Scientist: What does the starting design look like, and how does it sit on the target?

Colleague: The target is the archaeal 50S ribosomal protein L18e, possibly one domain of it. The binder is an antibody Fv, a heavy-chain and a light-chain variable domain, numbered sequentially along each chain. All structures and effects on binding discussed here are computed predictions; none has been measured.

Target sequence: MKEKKENKNSKSAFWERAFSLLQKPRRSKKGMNLSRLSSITKEGDTVLVTDKLLGSGKMTHKLTIACDRFSASASALLKKAGCKVQSIAQLRKENPKGTGVMLVK

Starting design: VH: QVQLQQPGAELVKPGTSMKLSCKASGYTDGKIYMHWVKQRPGQGLEWIGMILEQIEMGKYNENFKSKATLTVDKSSSTAYMQFSSLTSEDSAVYYCVRQLLPDYPDEPSKVYWGQGTTLTVSS VL: DIVLTQSPASLAVSLGQRATISCRASESLIKDGNNQLHWYQQKPGQPPKLLIFRASNLESGIPVRFSGSGSRTDFTLTINPVEADDVATYYCHQTRSLPQTFGSGTKLEIK

Predicted complex (target, then binder):
């Protein structure tokens, strides 16, 4: 009973922080290239990027990843590297608590 | 340019569940909150909650957390509010409100109101 | 919850005169340097229509005879001169904090 109500205004600290970052104006961020994403992550990581992913650089390992925005080239390169690319809504649906998800700005 | 389509009226029996719809046309790019507002006959306006479409995460007025569930279907550009177990106190006009978040910190949001659905809960 | 107290509850004004409506908030509505207080007009059978955003900014398409003033907790909507088309209920609305809240409304009539 109470678990259904808790999901409506969930107290997941991860998703509350993600919510706050995602509503920031776009003009406050420059974007992230794939080489930087690769350098701060490891094989098998699940990652939420609250900025735009740019289609430059190289992704060197497999991730499960969602982001605010990405270019078509960034999406294609991530899939070619073996990454599971999904929407932020889908990531939240599969992981409501945000357990084990790396939040990247 | 942005128009919100809501059913004009709904008549339902107490104790049922139902879902009110709000279909957006005239698409705009950007981050979007969909809000819902209640207005009982001859009375003021009461904010129910909002959902950020990109993450499908809702924020609710405490008074409505057990009553209403907000969802969106991005493929049809439709927002929904689902009621649990309707009572006569739920009889009201319900507005959906689309808020387009700004790109710049100093810009205001753009806000569009639906025409409202008159919900009557009657035995 | 932020309580918005509107006064008066109803107001009768002659055509061509000035109408003044007050909204007082239970706490400051300033966020990031802006007052998060907005004014709406509502006519029977219609959704609310935005008149003024962030206390004093006139919405596009709204006549200049509508104006807003005030800051932090005390706000005023002024209609000058009042015209027949202004018969409506007026609400203040705050978006500073969740839940968002509305004032109880001020009904304007022509006497």

The heavy-chain makes all the listed contacts. Its Tyr33, Leu52, Ile55 and Met57 cover a greasy helical surface on the target around Trp15, Phe19, Leu22 and Ile88. Lys31 pairs with target Asp68, and Lys59 with target Glu16. The third heavy-chain loop lies along target Pro25, Arg26 and Arg27.

Scientist: Start in that loop: heavy-chain Asp103 to Glu with Tyr104 to Gly. Asp103 shares backbone hydrogen bonds with target Arg26 and Arg27, while Tyr104 packs against Arg27 and hydrogen-bonds to it. What happens?

Colleague: The modelled interaction gets stronger, so this variant becomes the reference. Glu103 keeps the backbone bonds and adds salt bridges to target Arg26 and Arg69; Gly104 has only marginal contact. The longer acid probably reaches the basic patch better, but the two changes can't be separated.

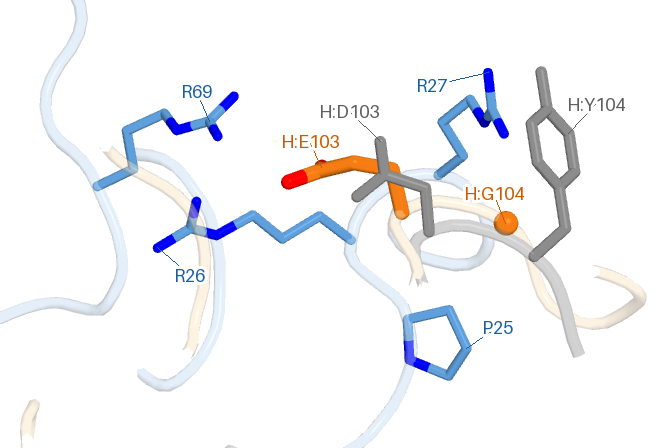
Heavy-chain Asp103 to Glu and Tyr104 to Gly, with old side chains gray, new ones orange and target Pro25, Arg26, Arg27 and Arg69 blue. Throughout, dashed lines are the polar contacts of just the one model drawn; the description keeps to bonds found in a majority of the models.

Scientist: Next, heavy-chain Leu52 to Val. Leu52 packs on target Phe19. Does a slightly smaller side chain matter?

Colleague: Yes: predicted binding is far weaker, and the reference stays. Val52 still packs on Phe19, but Lys31 loses its hydrogen bond to the backbone of target Leu22. Lost bulk may contribute, though the contacts don't fully explain so large a drop.

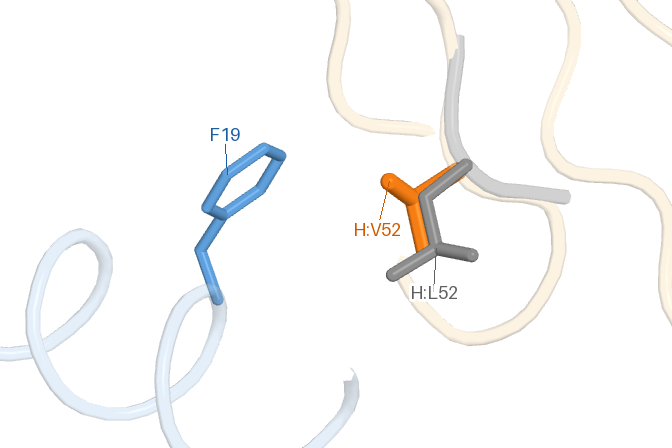
Heavy-chain Leu52 to Val beside target Phe19.

Scientist: What about heavy-chain Lys31 to Tyr plus Gln54 to Leu? Lys31 bonds to the backbone of target Leu22 and Lys24 and pairs with Asp68. Gln54 hydrogen-bonds to Asp68 and packs on Ile88.

Colleague: This pair is predicted to be deleterious, so it is dropped. Tyr31 hydrogen-bonds to target Lys29 and Asp68, and Leu54 packs on Leu22 and Ile88. Greasy contact is kept, but no positive charge now answers Asp68, a plausible cost. The changes aren't isolated.

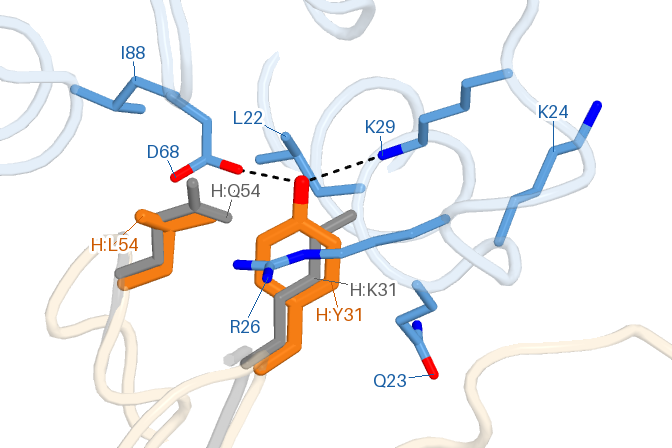
Heavy-chain Lys31 to Tyr and Gln54 to Leu, with target Leu22, Gln23, Lys24, Arg26, Lys29, Asp68 and Ile88.

Scientist: Back to the third loop: heavy-chain Gly104 to Asn and Glu107 to Asn. Gly104 hardly meets the target, while Glu107 forms a salt bridge with target Arg27.

Colleague: Predicted affinity falls, and the reference is unchanged. Asn104 gains almost nothing, and Asn107 has no lasting contact. Losing the negative charge opposite Arg27 is a likely factor, but the pair was tested together.

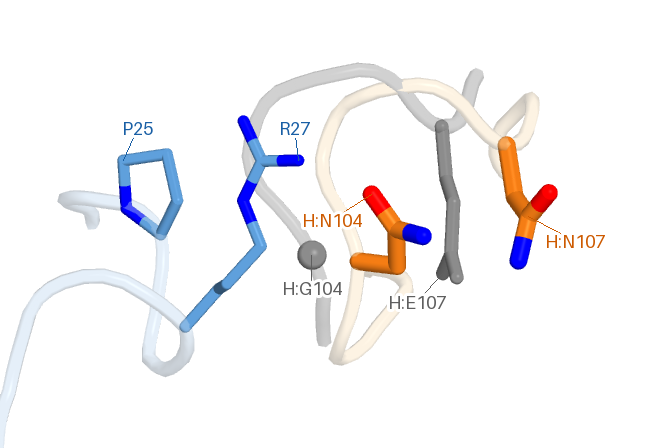
Heavy-chain Gly104 to Asn and Glu107 to Asn near target Pro25 and Arg27.

Scientist: Now heavy-chain Asp29 to Asn with Lys59 to Arg. Asp29 pairs with target Arg69 and makes a backbone hydrogen bond to Arg26. Lys59 pairs with Glu16 and packs on Phe19.

Colleague: Together they are expected to reduce affinity sharply, so neither is kept. Arg59 preserves both of the old lysine's contacts, whereas Asn29 merely grazes Arg26. The contacts therefore point towards the lost charge at 29, without proving it.

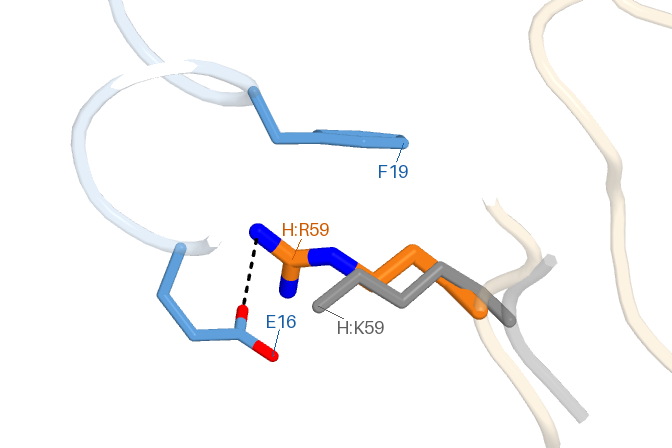
Heavy-chain Lys59 to Arg with target Glu16 and Phe19.

Scientist: Then heavy-chain Tyr33 to Asn, with Gly104 to Tyr. Tyr33 packs on target Phe19 and Gln23 and hydrogen-bonds to Gln23; Gly104 still does little.

Colleague: The modelled interaction gets weaker, and the reference holds. Asn33 has only slight contact with Gln23, while Tyr104 packs on Pro25. Removing an aromatic ring from beside Phe19 probably costs more than the new proline contact returns, though the variant can't apportion the effect.

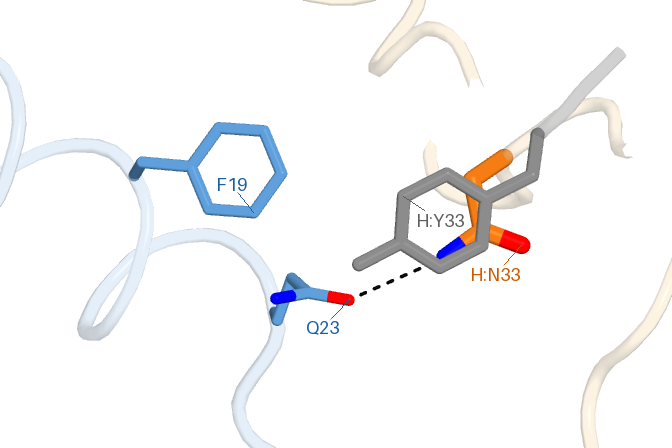
Heavy-chain Tyr33 to Asn with target Phe19 and Gln23.

Scientist: How about heavy-chain Met57 to Trp and Leu101 to Glu? Met57 packs among target Trp15, Glu16, Phe19 and Arg92, and Leu101 packs on Gln23.

Colleague: Predicted binding is much weaker; the reference stays put. The model can't place this variant reliably, so its new contacts can't be read. Trp57 may be too bulky, or a charge at 101 may be unwelcome. Nothing here separates those possibilities.

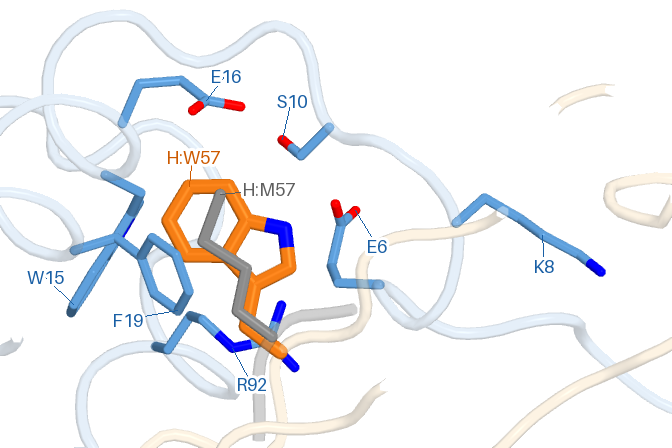
Heavy-chain Met57 to Trp with target Glu6, Lys8, Ser10, Trp15, Glu16, Phe19 and Arg92.

Scientist: Take a single change: heavy-chain Glu107 to Tyr, replacing the acid that pairs with target Arg27.

Colleague: On its own it is predicted to be strongly deleterious, and Glu107 remains. Tyr107 finds no stable contact, and Asp29 loses its backbone hydrogen bond to target Arg26. The missing negative charge beside Arg27 is the simplest inference.

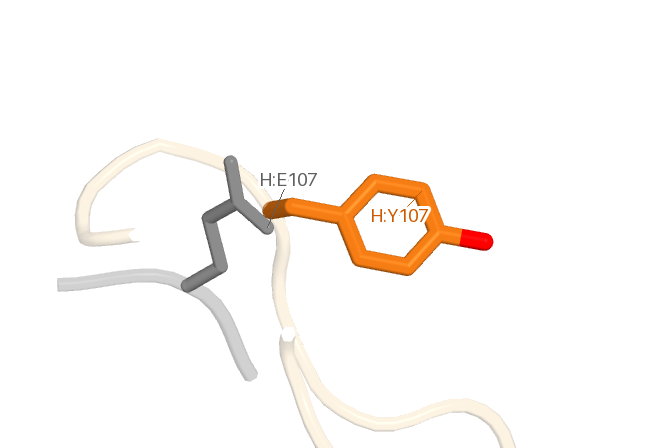
Heavy-chain Glu107 to Tyr, with the old binder laid onto the new pose and no target residue close enough to draw.

Scientist: Suppose the first loop becomes greasier: heavy-chain Lys31 to Leu and Tyr33 to Trp. Lys31 still serves Asp68 and the Leu22 and Lys24 backbone; Tyr33 still covers Phe19 and bonds to Gln23.

Colleague: That combination is expected to reduce affinity, so the reference survives. Leu31 packs on target Leu22 but can't replace the charged and polar contacts. Trp33 packs on Gln23, without the former Phe19 contact. Lost polarity at 31 is a reasonable suspect, not an isolated cause.

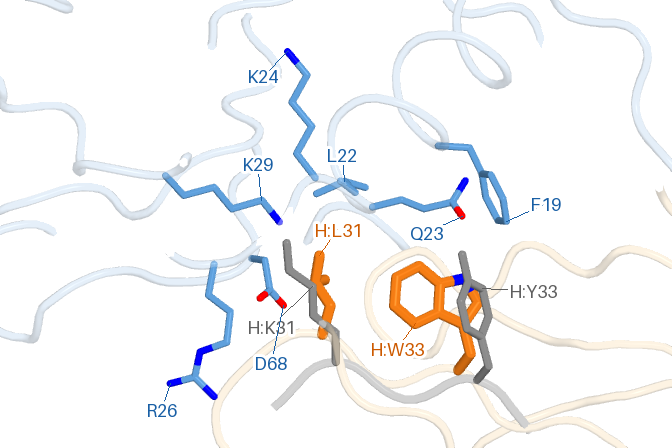
Heavy-chain Lys31 to Leu and Tyr33 to Trp with target Phe19, Leu22, Gln23, Lys24, Arg26, Lys29 and Asp68.

Scientist: And heavy-chain Lys31 to Arg alone? The charge stays, but the side chain is larger. Lys31 also sits near the like charges of target Arg26 and Lys29.

Colleague: This one is predicted to be beneficial and becomes the new reference. Arg31 keeps its hydrogen bonds to the Leu22 and Lys24 backbone and packs on Arg26. Yet the Asp68 salt bridge is absent from this model and the like charges remain close, so the contacts don't explain the gain.

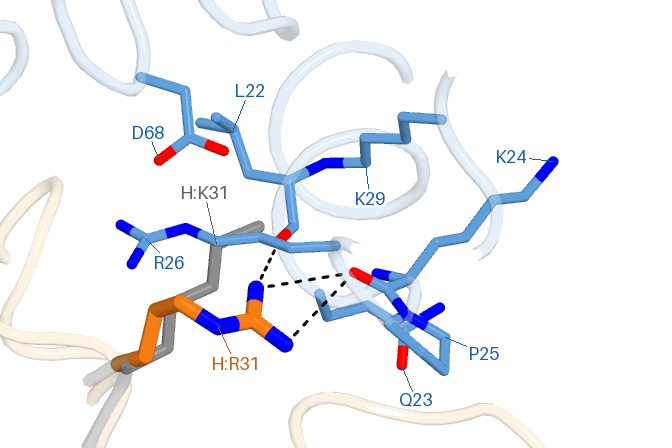
Heavy-chain Lys31 to Arg with target Leu22, Gln23, Lys24, Pro25, Arg26, Lys29 and Asp68.

Scientist: With Arg31 in place, try heavy-chain Gln54 to Val and Pro102 to Tyr. Gln54 hydrogen-bonds to target Asp68 and packs on Ile88; Pro102 lies at the edge of Pro25 and Arg26.

Colleague: Predicted affinity rises, and both changes are carried forward. Val54 packs on target Leu22 and Asp68 and shares a backbone bond with Ala89. Arg31 now forms a salt bridge with Asp68, which may make up for the lost glutamine bond. Tyr102 has only fringe contact with Pro25, and its share of the gain is unknown.

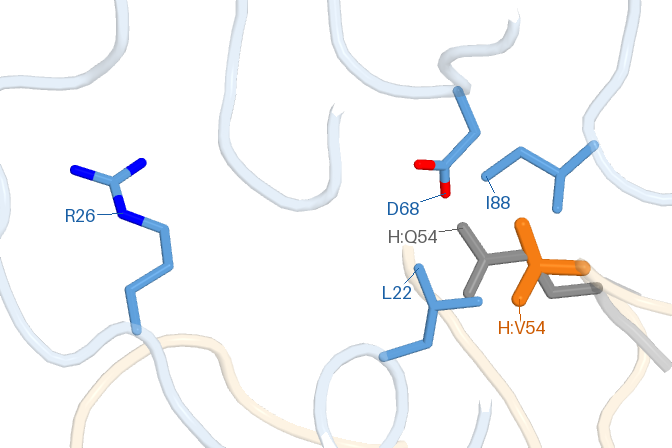
Heavy-chain Gln54 to Val with target Leu22, Arg26, Asp68 and Ile88.

Scientist: What if heavy-chain Val54 returns to Gln while Met57 becomes Glu? Val54 has the contacts you just gave, and Met57 still packs among Trp15, Glu16, Phe19 and Arg92.

Colleague: Predicted binding is far weaker, so the reference is retained. No dependable placement emerges, which leaves the new contacts unknown. Gln54 was present in earlier references, so suspicion falls on Glu57: a charged side chain seems a poor match for a site lined by Trp15 and Phe19.

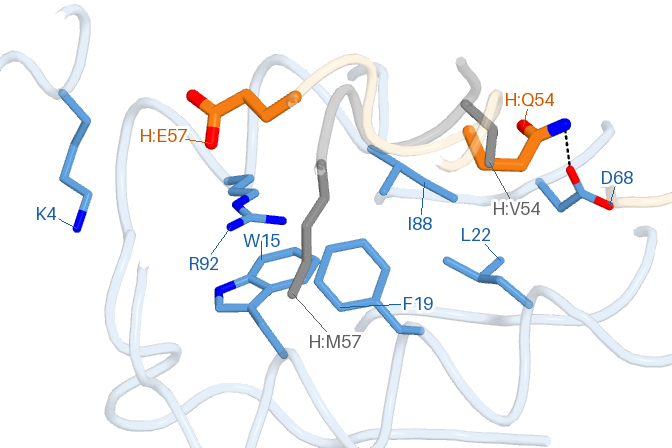
Heavy-chain Met57 to Glu and Val54 to Gln with target Lys4, Trp15, Phe19, Leu22, Asp68, Ile88 and Arg92.

Scientist: At the loop's edge, consider heavy-chain Tyr102 to Met and Gly104 to Gln. Both old residues only brush target Pro25.

Colleague: The effect is predicted to be neutral, and the reference isn't replaced. Met102 still brushes Pro25, and Gln104 skims Arg27. Arg31 trades some backbone bonds for others. With so little contact at either site before or after, a flat result is unsurprising.

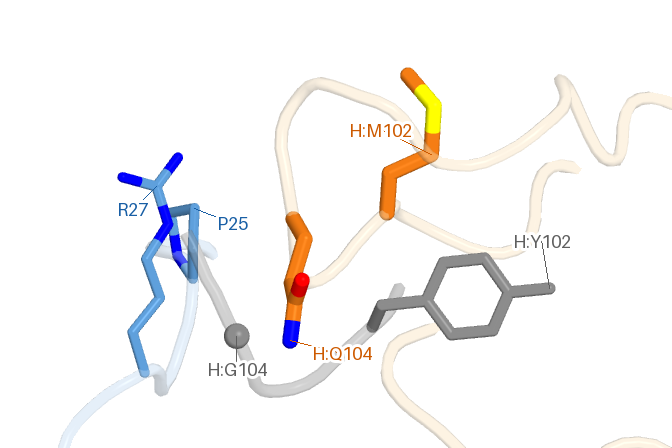
Heavy-chain Tyr102 to Met and Gly104 to Gln with target Pro25 and Arg27.

Scientist: Next, heavy-chain Glu56 to Trp with Glu103 to Tyr. Glu56 packs on target Ala89 and makes a backbone hydrogen bond to Arg92. Glu103 pairs with Arg69 and shares a backbone bond with Arg26.

Colleague: The modelled interaction gets weaker; both glutamates stay. Trp56 keeps its predecessor's contacts and adds packing on Lys4. Tyr103 packs on Arg26 and Arg69 but loses the salt bridge and backbone bond. That loss probably matters, although the changes came together.

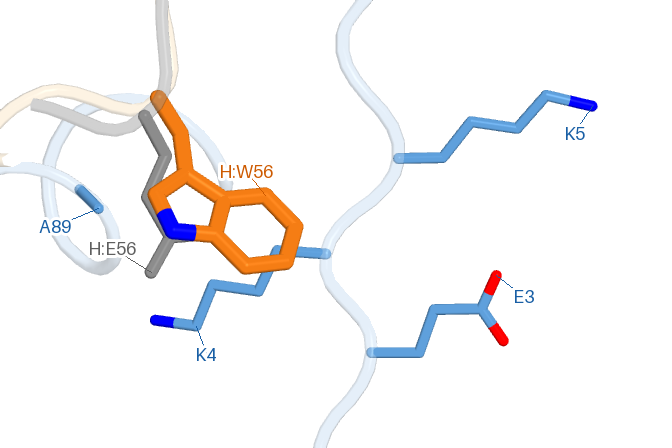
Heavy-chain Glu56 to Trp with target Glu3, Lys4, Lys5 and Ala89.

Scientist: Could heavy-chain Ile55 to Phe, plus Leu101 to Ile, fill the greasy surface better? Ile55 packs on target Trp15, Phe19, Leu22, Ile88 and Arg92; Leu101 packs on Gln23.

Colleague: No, this is predicted to be severely deleterious, and the reference stands. The modelled placement is too uncertain to read contacts from. Phe55 may be too large for such a closely surrounded position, but Ile101 could also contribute.

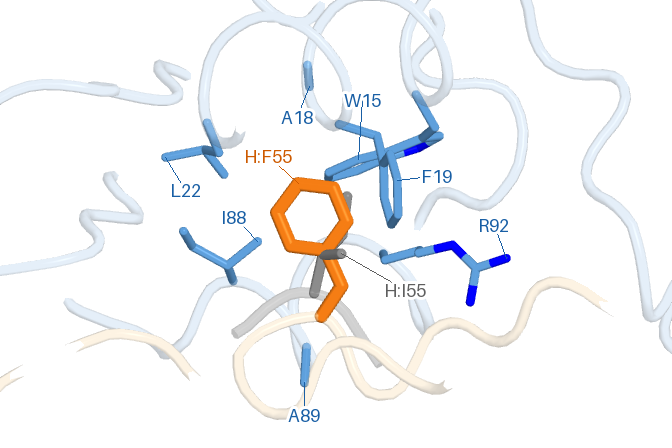
Heavy-chain Ile55 to Phe with target Trp15, Ala18, Phe19, Leu22, Ile88, Ala89 and Arg92.

Scientist: And heavy-chain Ile55 to Phe with Glu103 to Asp instead? Ile55 has the same neighbours, and Glu103 still engages Arg26 and Arg69.

Colleague: Predicted affinity again falls steeply, and the reference is kept. Once more the pose is unreliable. Phe55 is common to both failures, which strengthens the suspicion about its size, but neither variant tests it alone.

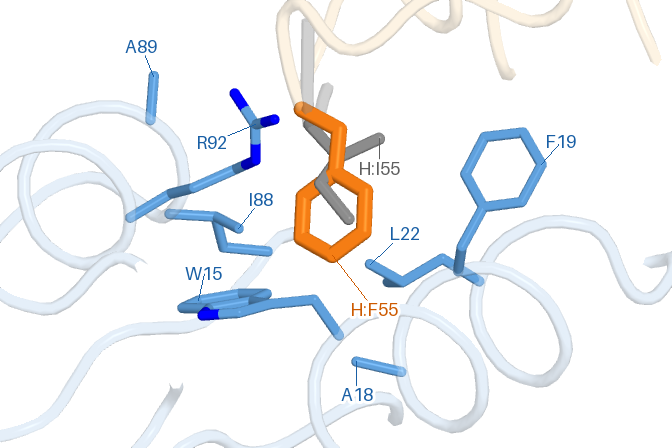
Heavy-chain Ile55 to Phe, paired with Glu103 to Asp, beside target Trp15, Ala18, Phe19, Leu22, Ile88, Ala89 and Arg92.

Scientist: Which design finishes as the overall best?

Colleague: It is the variant that brought in Val54 and Tyr102, on top of Arg31, Glu103 and Gly104. Its predicted binding is far stronger than the starting design's, and its modelled interface is well defined.

Final design: VH: QVQLQQPGAELVKPGTSMKLSCKASGYTDGRIYMHWVKQRPGQGLEWIGMILEVIEMGKYNENFKSKATLTVDKSSSTAYMQFSSLTSEDSAVYYCVRQLLYEGPDEPSKVYWGQGTTLTVSS VL: DIVLTQSPASLAVSLGQRATISCRASESLIKDGNNQLHWYQQKPGQPPKLLIFRASNLESGIPVRFSGSGSRTDFTLTINPVEADDVATYYCHQTRSLPQTFGSGTKLEIK

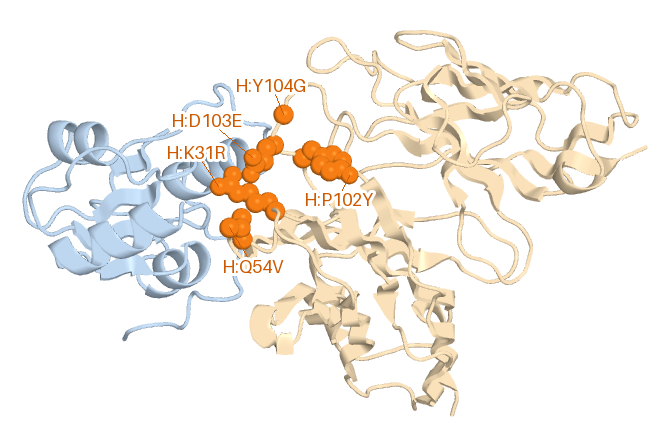
The whole final complex, with the target pale blue, the binder pale orange and the side chains that differ from the start as orange spheres.

Scientist: So what does this target want from a binder?

Colleague: The predictions favor a snug, greasy centre flanked by well-placed charges, all on the heavy-chain. Keep Leu52, since shortening it alone is costly. Keep Ile55 and Met57 against target Trp15 and Phe19; every replacement tried there did badly, though always alongside another change. Tyr33 suits Phe19 and Gln23, with the same caveat.

At 31, use a long, positive side chain, preferably Arg, near target Asp68 and the Leu22 backbone. Val54 works beside Arg31, whereas Leu54 appeared only with Tyr31, so that failure doesn't rule out Leu.

Against target Arg26, Arg27 and Arg69, favor acids: Glu107 has the clearest support, while Glu103 and Asp29 are backed only by paired changes. Lys59 pairs well with target Glu16; Arg makes the same contacts, but its effect alone is unknown. Positions 102 and 104 touch little and look more forgiving.

Avoid trading away those charges, or forcing bulk or charge into the greasy centre. Whether any of these designs truly binds remains unknown.